Researcher: The surface this binder covers is a mostly helical patch on a DUF3303 domain-containing protein from a Verrucomicrobiales bacterium, mixing nonpolar and charged side chains. The binder is a 93-residue minibinder.

The target sequence is MLFQVTWQLHEGFNHDVIRHFAAMTPEEDEALMGDNLKLVGRWHDMVNGSGVAIFETDDIKAITAYAMGWNQFMDLDISPVVDDETGREIGRNLPAEEEVEG

The starting binder is GKKERVAAEAARKREVMRTQRKQFRAAYKSGDKQLAKNALIMAITYGFPDNRAPIDRFMKKIKKATTLDELRDVLEAVVKEFGRQVKEALREA

Modelled complex:
């Protein structure tokens, strides 16, 4: 299952958190994620102190727990998302323009 | 000056450490080993200087730990080392 995370660093933590993340190794970040959470991709808006990441997990606790490790420093928004193939499948199965009986 | 800057940095690090200790205690009580590890990892990566030696040492202990009690022993060592480094930084400032 795919989750989009967007974040915005808190005003008082911008540079401290940026330096903290820069000093953290990918291995340390993977340790925070645990065995049940995979990072698909992450992009940083360094100027605004924000960004977006896509995670994969079958356990909503895994993405929630990871986000809780960071929420002292930033606001995070977690949303379920789908890939292109799933989006096309859903679109093909949308009902035709049929009148609802009423 | 330098003394005020070092003291301000120490205060920010103490606040993060206090928060991570609180989160660790909640994870320990709930039996959640991964949340306990997360609190420890955040504590060491934010709380120590850019010198990798203490971070690398504690990360090895965290990865090898298999019980919540072992993770608690690591936390106690982390807190002790953090206190030592902050005290030394303030004295040297």
């Amino acid at each position: 299952m795919l989750f989009q995370v967007t974040w915005q660093l808190h005003e008082g933590f911008n540079h401290d958190v940026i330096r903290h993340f820069a000093a953290m190794t990918p291995e340390e970040d993977e340790a925070l994620m645990g065995d049940n959470l995979k990072l698909v991709g992450r992009w940083h808006d360094m100027v605004n102190g924000s960004g977006v990441a896509i995670f994969e997990t079958d356990d909503i606790k895994a993405i929630t727990a990871y986000a809780m490790g960071w929420n002292q420093f930033m606001d995070l928004d977690i949303s379920p998302v789908v890939d292109d193939e799933t989006g096309r499948e859903i679109g093909r199965n949308l009902p035709a323009e049929e009148e609802v009986e009423g | 000056g330098k003394k005020e800057r070092v003291a301000a940095e120490a205060a920010r690090k103490r606040e993060v450490m206090r928060t991570q200790r609180k989160q660790f205690r909640a994870a320990y009580k709930s039996g959640d080993k991964q949340l306990a590890k997360n609190a420890l990892i955040m504590a060491i990566t934010y709380g120590f200087p850019d010198n990798r030696a203490p971070i690398d040492r504690f990360m090895k202990k965290i990865k090898k730990a298999t019980t919540l009690d072992e993770l608690r022993d690591v936390l106690e060592a982390v807190v002790k080392e953090f206190g030592r480094q902050v005290k030394e930084a303030l004295r040297e400032a």

Modeller: Every structure and binding effect here is computed rather than measured, and may be mistaken. The binder's second helix lays Met42 against target His20, Leu32, Trp70 and Phe73. Binder Arg12, Asp32 and Arg52 form salt bridges with target Asp16, Lys61 and Glu28, respectively.

Researcher: If tyrosine 46 to arginine were the only replacement in the binder, would binding remain the same?

Modeller: Yes, it is predicted to stay about level. Both side chains rest against target His20 and Phe73, so arginine's long stem may substitute for the ring, although binder Val16 loses touch with target Phe73. The start remains the working design.

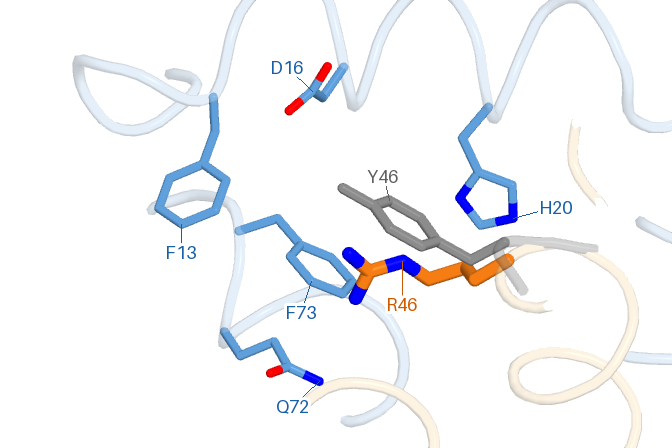
Tyrosine 46 to arginine, old side chain gray and new orange, with target residues including His20 and Phe73 in blue. In every panel, a dashed line is a polar contact in that particular model; a bond that most other predictions lack is treated as absent in the text.

Researcher: Would dropping methionine 59 to glutamine mean missing a better binder?

Modeller: No, predicted binding falls sharply. Methionine, in the third helix, lies against target Glu28. With glutamine the binder cannot be placed reliably, so there are no new contacts to explain the loss. Methionine stays.

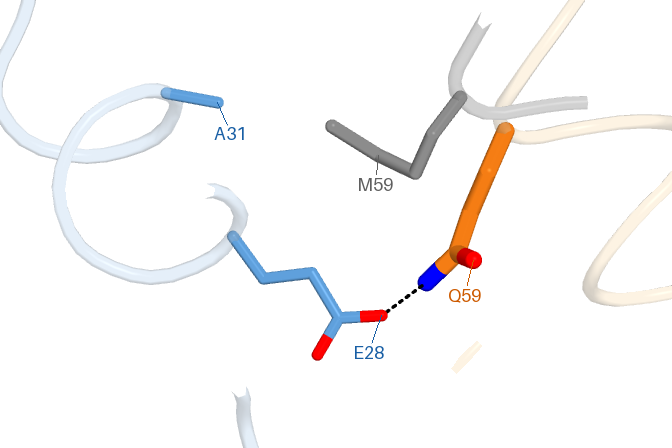
Methionine 59 to glutamine, with target Glu28 and Ala31.

Researcher: Does asparagine 51 to aspartate sacrifice binding strength?

Modeller: No, modelled strength is preserved. Neither residue at this loop position keeps contact with the target, and the replacement is left out.

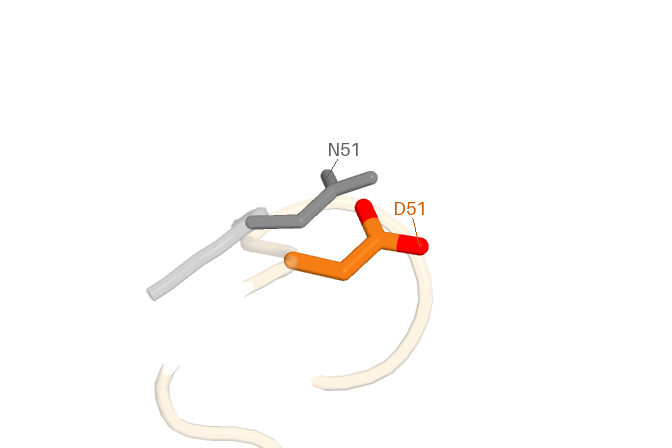
Asparagine 51 to aspartate, with no target residue close enough to draw.

Researcher: Would proline 49 to methionine be worth keeping?

Modeller: Yes, predicted binding improves. Proline has no lasting target contact, whereas methionine reaches from the loop to target Arg19 and His20. Binder Tyr46 also gains packing and a hydrogen bond with target Asp16, and binder Asp50 a salt bridge with target Arg19. The longer, flexible side chain may help this whole stretch settle. Met49 enters the working design.

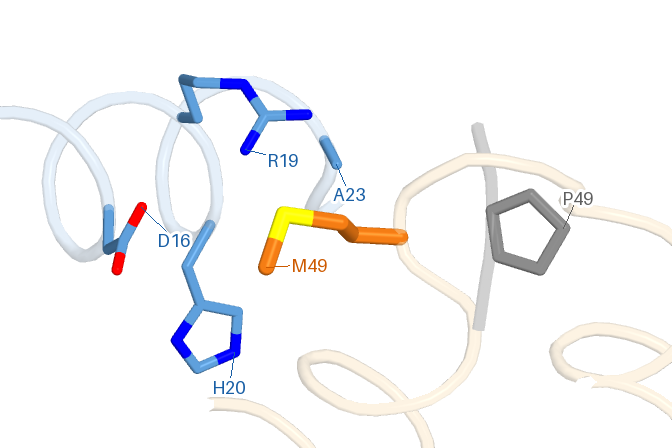
Proline 49 to methionine, the old binder overlaid on the new pose, with target Arg19 and His20.

Researcher: With lysine 2 to arginine as the only difference from that design, would binding be the same?

Modeller: Yes, essentially, in the prediction. Neither side chain engages the target from this end of the first helix, and lysine remains.

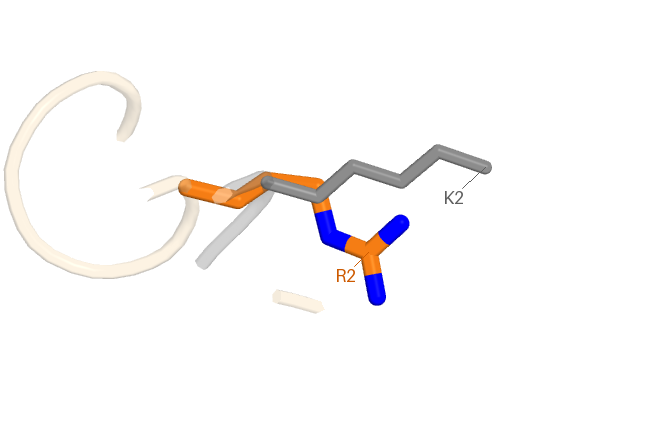
Lysine 2 to arginine, with no target residue in drawing range.

Researcher: If I skip glutamine 20 to lysine, do I miss a better binder?

Modeller: Yes, keep it; it is expected to bind better. Glutamine, in the first helix, only grazes target Gln72. Lysine hydrogen-bonds to that residue and to the backbone of target Gly69, probably because its extra reach brings a donor group to both. Lys20 joins the working design.

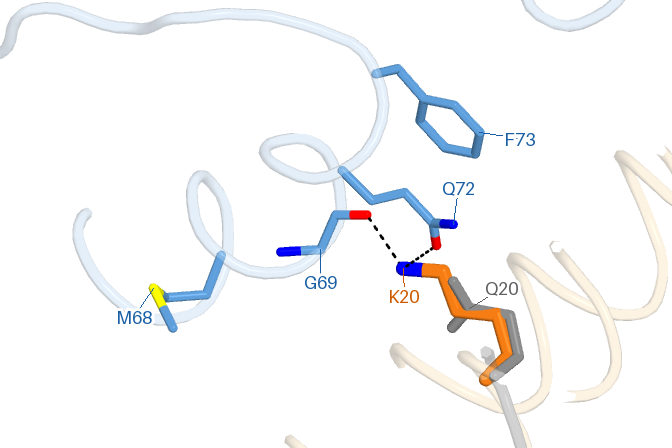
Glutamine 20 to lysine, with target Gly69 and Gln72.

Researcher: Does aspartate 50 to alanine cost binding strength?

Modeller: No, computed strength holds. Alanine gives up the salt bridge to target Arg19 and makes no steady contact instead. The pair may contribute little, as often happens when water competes for charges. The working design retains aspartate.

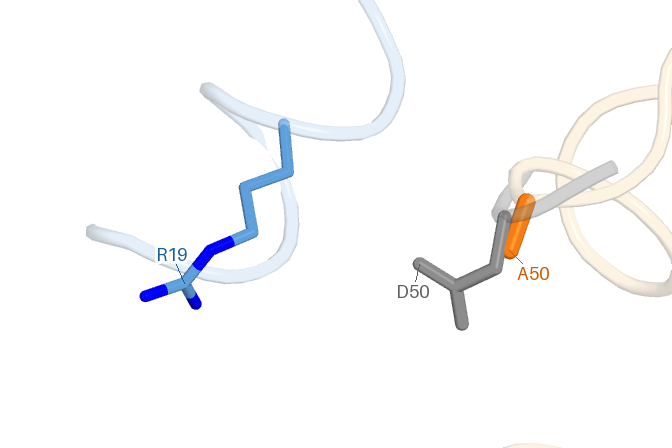
Aspartate 50 to alanine, with target Arg19.

Researcher: Would arginine 18 to lysine together with isoleucine 55 to valine be worth adopting?

Modeller: Yes, predicted binding improves, and both carry forward. Binder position 18 has no steady target contact either way, and position 55 just brushes target Glu28 before and after. Elsewhere, binder Thr45 gains packing against target Glu28, and binder Arg52 against target Ala23. Binder Gln34 loses its hydrogen bond to the target Ala31 backbone, and binder Tyr46 its packing against target Asp16. That suggests a small shift in seating, but the contacts do not clearly explain the gain, and this trial cannot credit either replacement alone.

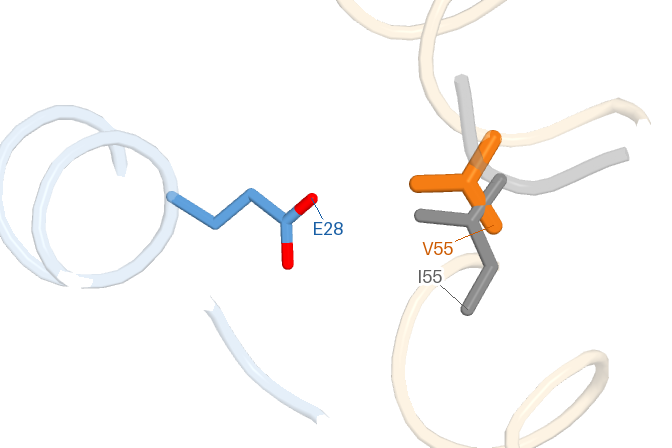
Isoleucine 55 to valine, with target Glu28.

Researcher: Would asparagine 38 to phenylalanine alone leave binding unchanged?

Modeller: No, it is predicted to decrease. Asparagine, in the second helix, touches target Leu32, while the ring also reaches Tyr66 and Gly69. Added contact does not explain a loss, though the bulk may fit poorly here. Asparagine stays.

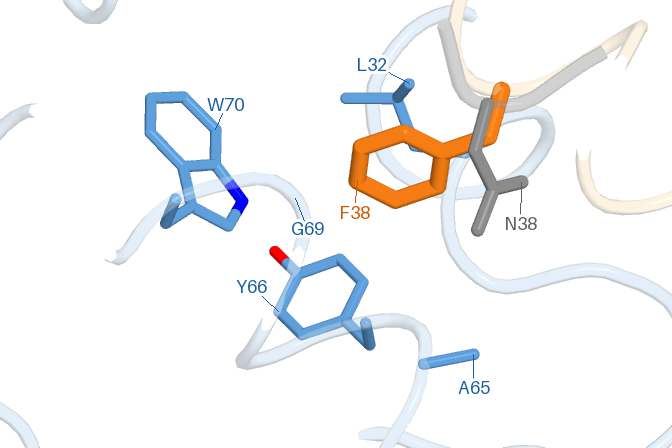
Asparagine 38 to phenylalanine, with target Leu32, Tyr66 and Gly69.

Researcher: Would I overlook a better binder by dropping lysine 22 to glutamate?

Modeller: No, modelled binding is about the same. Neither residue holds a target contact, which may be why reversing the charge matters so little. Lysine is retained.

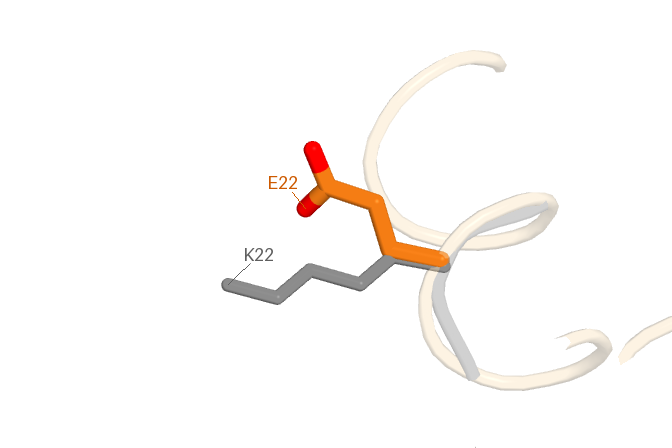
Lysine 22 to glutamate, with no target residue near enough to show.

Researcher: Does glutamine 85 to arginine sacrifice strength?

Modeller: No, predicted strength is preserved. This fourth-helix position has no consistent target partner with either side chain, and the working design is unchanged.

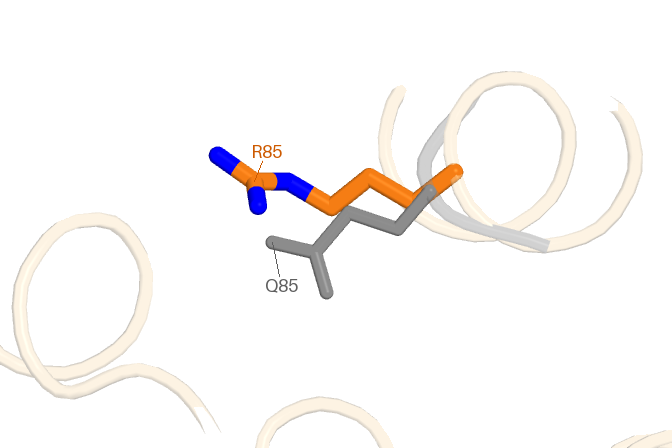
Glutamine 85 to arginine, with no target residue in drawing range.

Researcher: Is aspartate 32 to glutamine worth keeping?

Modeller: Not especially; computed binding barely changes. The loop loses its salt bridge to target Lys61. Meanwhile binder Asn38 gains a hydrogen bond to the target Leu32 backbone, and binder Tyr46 leans on target Asp16 again. These may compensate, or the bridge may be minor. Aspartate stays.

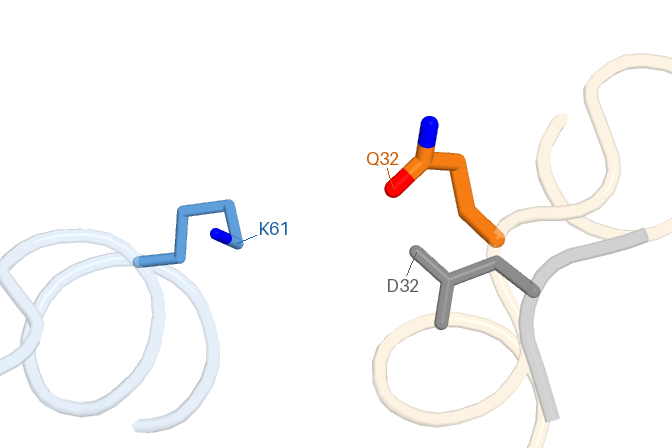
Aspartate 32 to glutamine, with target Lys61.

Researcher: If tyrosine 46 to phenylalanine were the only difference, would binding hold level?

Modeller: Yes, roughly, by prediction. Removing the hydroxyl exchanges the hydrogen bond to target Asp16 for packing. The ring still meets target His20 and Phe73, the backbone hydrogen bond to His20 survives, and binder Val16 picks up target Phe13. The hydroxyl seems dispensable, but tyrosine remains.

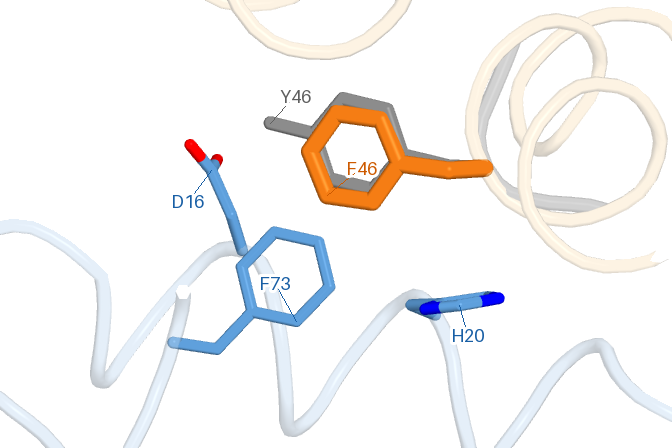
Tyrosine 46 to phenylalanine, with target Asp16, His20 and Phe73.

Researcher: Would leaving out aspartate 32 to glutamate mean missing a better binder?

Modeller: No, it is expected to bind about equally. Either acid pairs with target Lys61, and binder Tyr46 regains packing against target Asp16. Given the glutamine result, this position looks tolerant. The replacement is not adopted.

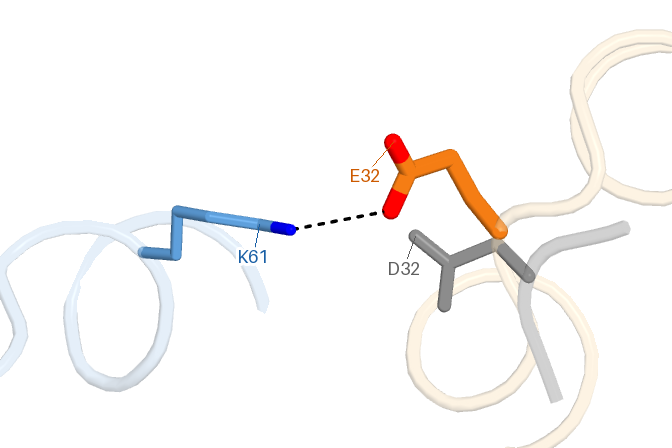
Aspartate 32 to glutamate, with target Lys61.

Researcher: Does methionine 49 to leucine sacrifice binding strength?

Modeller: Yes, the predicted loss is large. Leucine fails to keep methionine's hold on target Arg19 and His20. His20 also loses packing from binder Met42 and hydrogen bonds from binder Thr45 and Tyr46. New hydrogen bonds from binder Gln34 and Asn38 to the target backbone at Ala31 and Leu32 do not make up for it. Shorter, branched leucine probably lacks the reach to secure this region. Methionine stays.

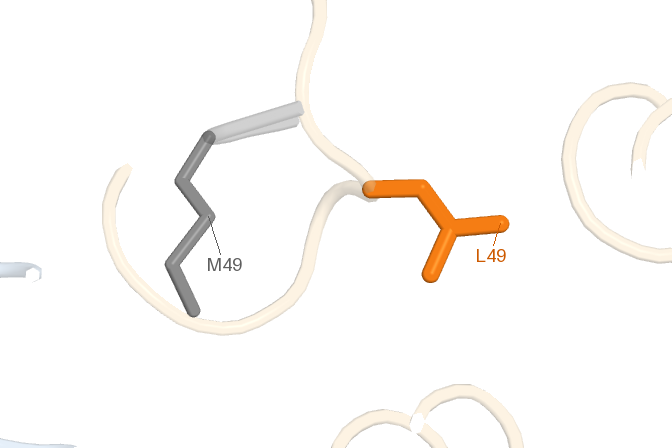
Methionine 49 to leucine, the old binder overlaid on the new pose, with no target residue close enough to draw.

Researcher: Would lysine 20 to methionine, combined with methionine 59 to glutamine, be worth keeping?

Modeller: No, predicted binding declines, and neither is kept. Binder Met20 only skims target Gly69 and Gln72, losing both hydrogen bonds. Binder Gln59 keeps the packing against target Glu28 and adds a hydrogen bond, while binder Asp56 no longer sits near that like charge. Losing lysine's bonds may hurt, but glutamine 59 fares badly alone in the earlier trial, so the blame cannot be divided.

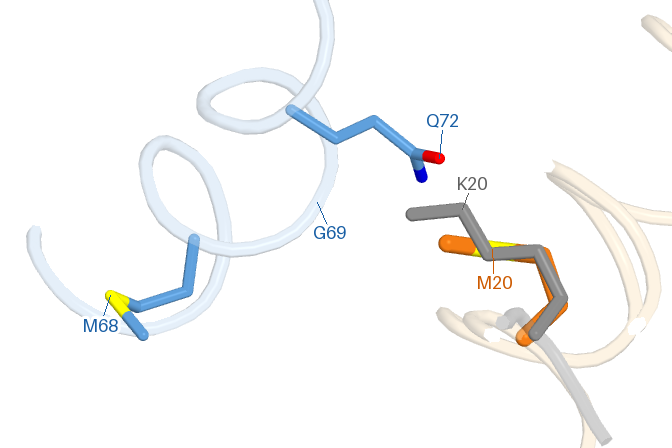
Lysine 20 to methionine, with target Met68, Gly69 and Gln72.

Researcher: Which design comes out best overall?

Modeller: The one carrying proline 49 to methionine, glutamine 20 to lysine, arginine 18 to lysine and isoleucine 55 to valine. It is predicted to bind far better than the start, with a confidently modelled interface.

Its sequence is GKKERVAAEAARKREVMKTKRKQFRAAYKSGDKQLAKNALIMAITYGFMDNRAPVDRFMKKIKKATTLDELRDVLEAVVKEFGRQVKEALREA

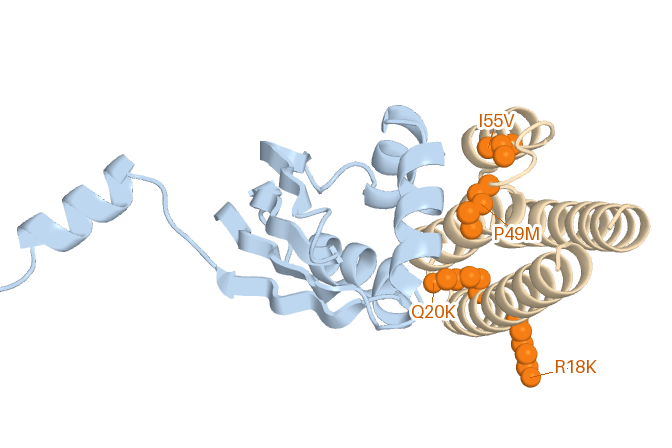
The final complex, target pale blue and binder pale orange, with side chains that differ from the start as orange spheres.

Researcher: What does this target want from a binder?

Modeller: The predictions favor surrounding target His20 with a long, flexible methionine at binder position 49, alongside Met42, Thr45 and a large side chain at 46, where tyrosine, phenylalanine and arginine all serve. They also favor a long hydrogen-bond donor at binder position 20, reaching target Gly69 and Gln72, and binder Lys18 and Val55 taken together.

Binder Leu35, Ile41 and Met42 supply nonpolar packing, and Arg12 and Arg52 meet target acids, though no trial varies them. The salt bridges from binder positions 32 and 50 each appear optional, and single replacements that stay out of contact change little. For predicted binding, avoid leucine or proline at binder position 49, phenylalanine at 38, and glutamine in place of Met59.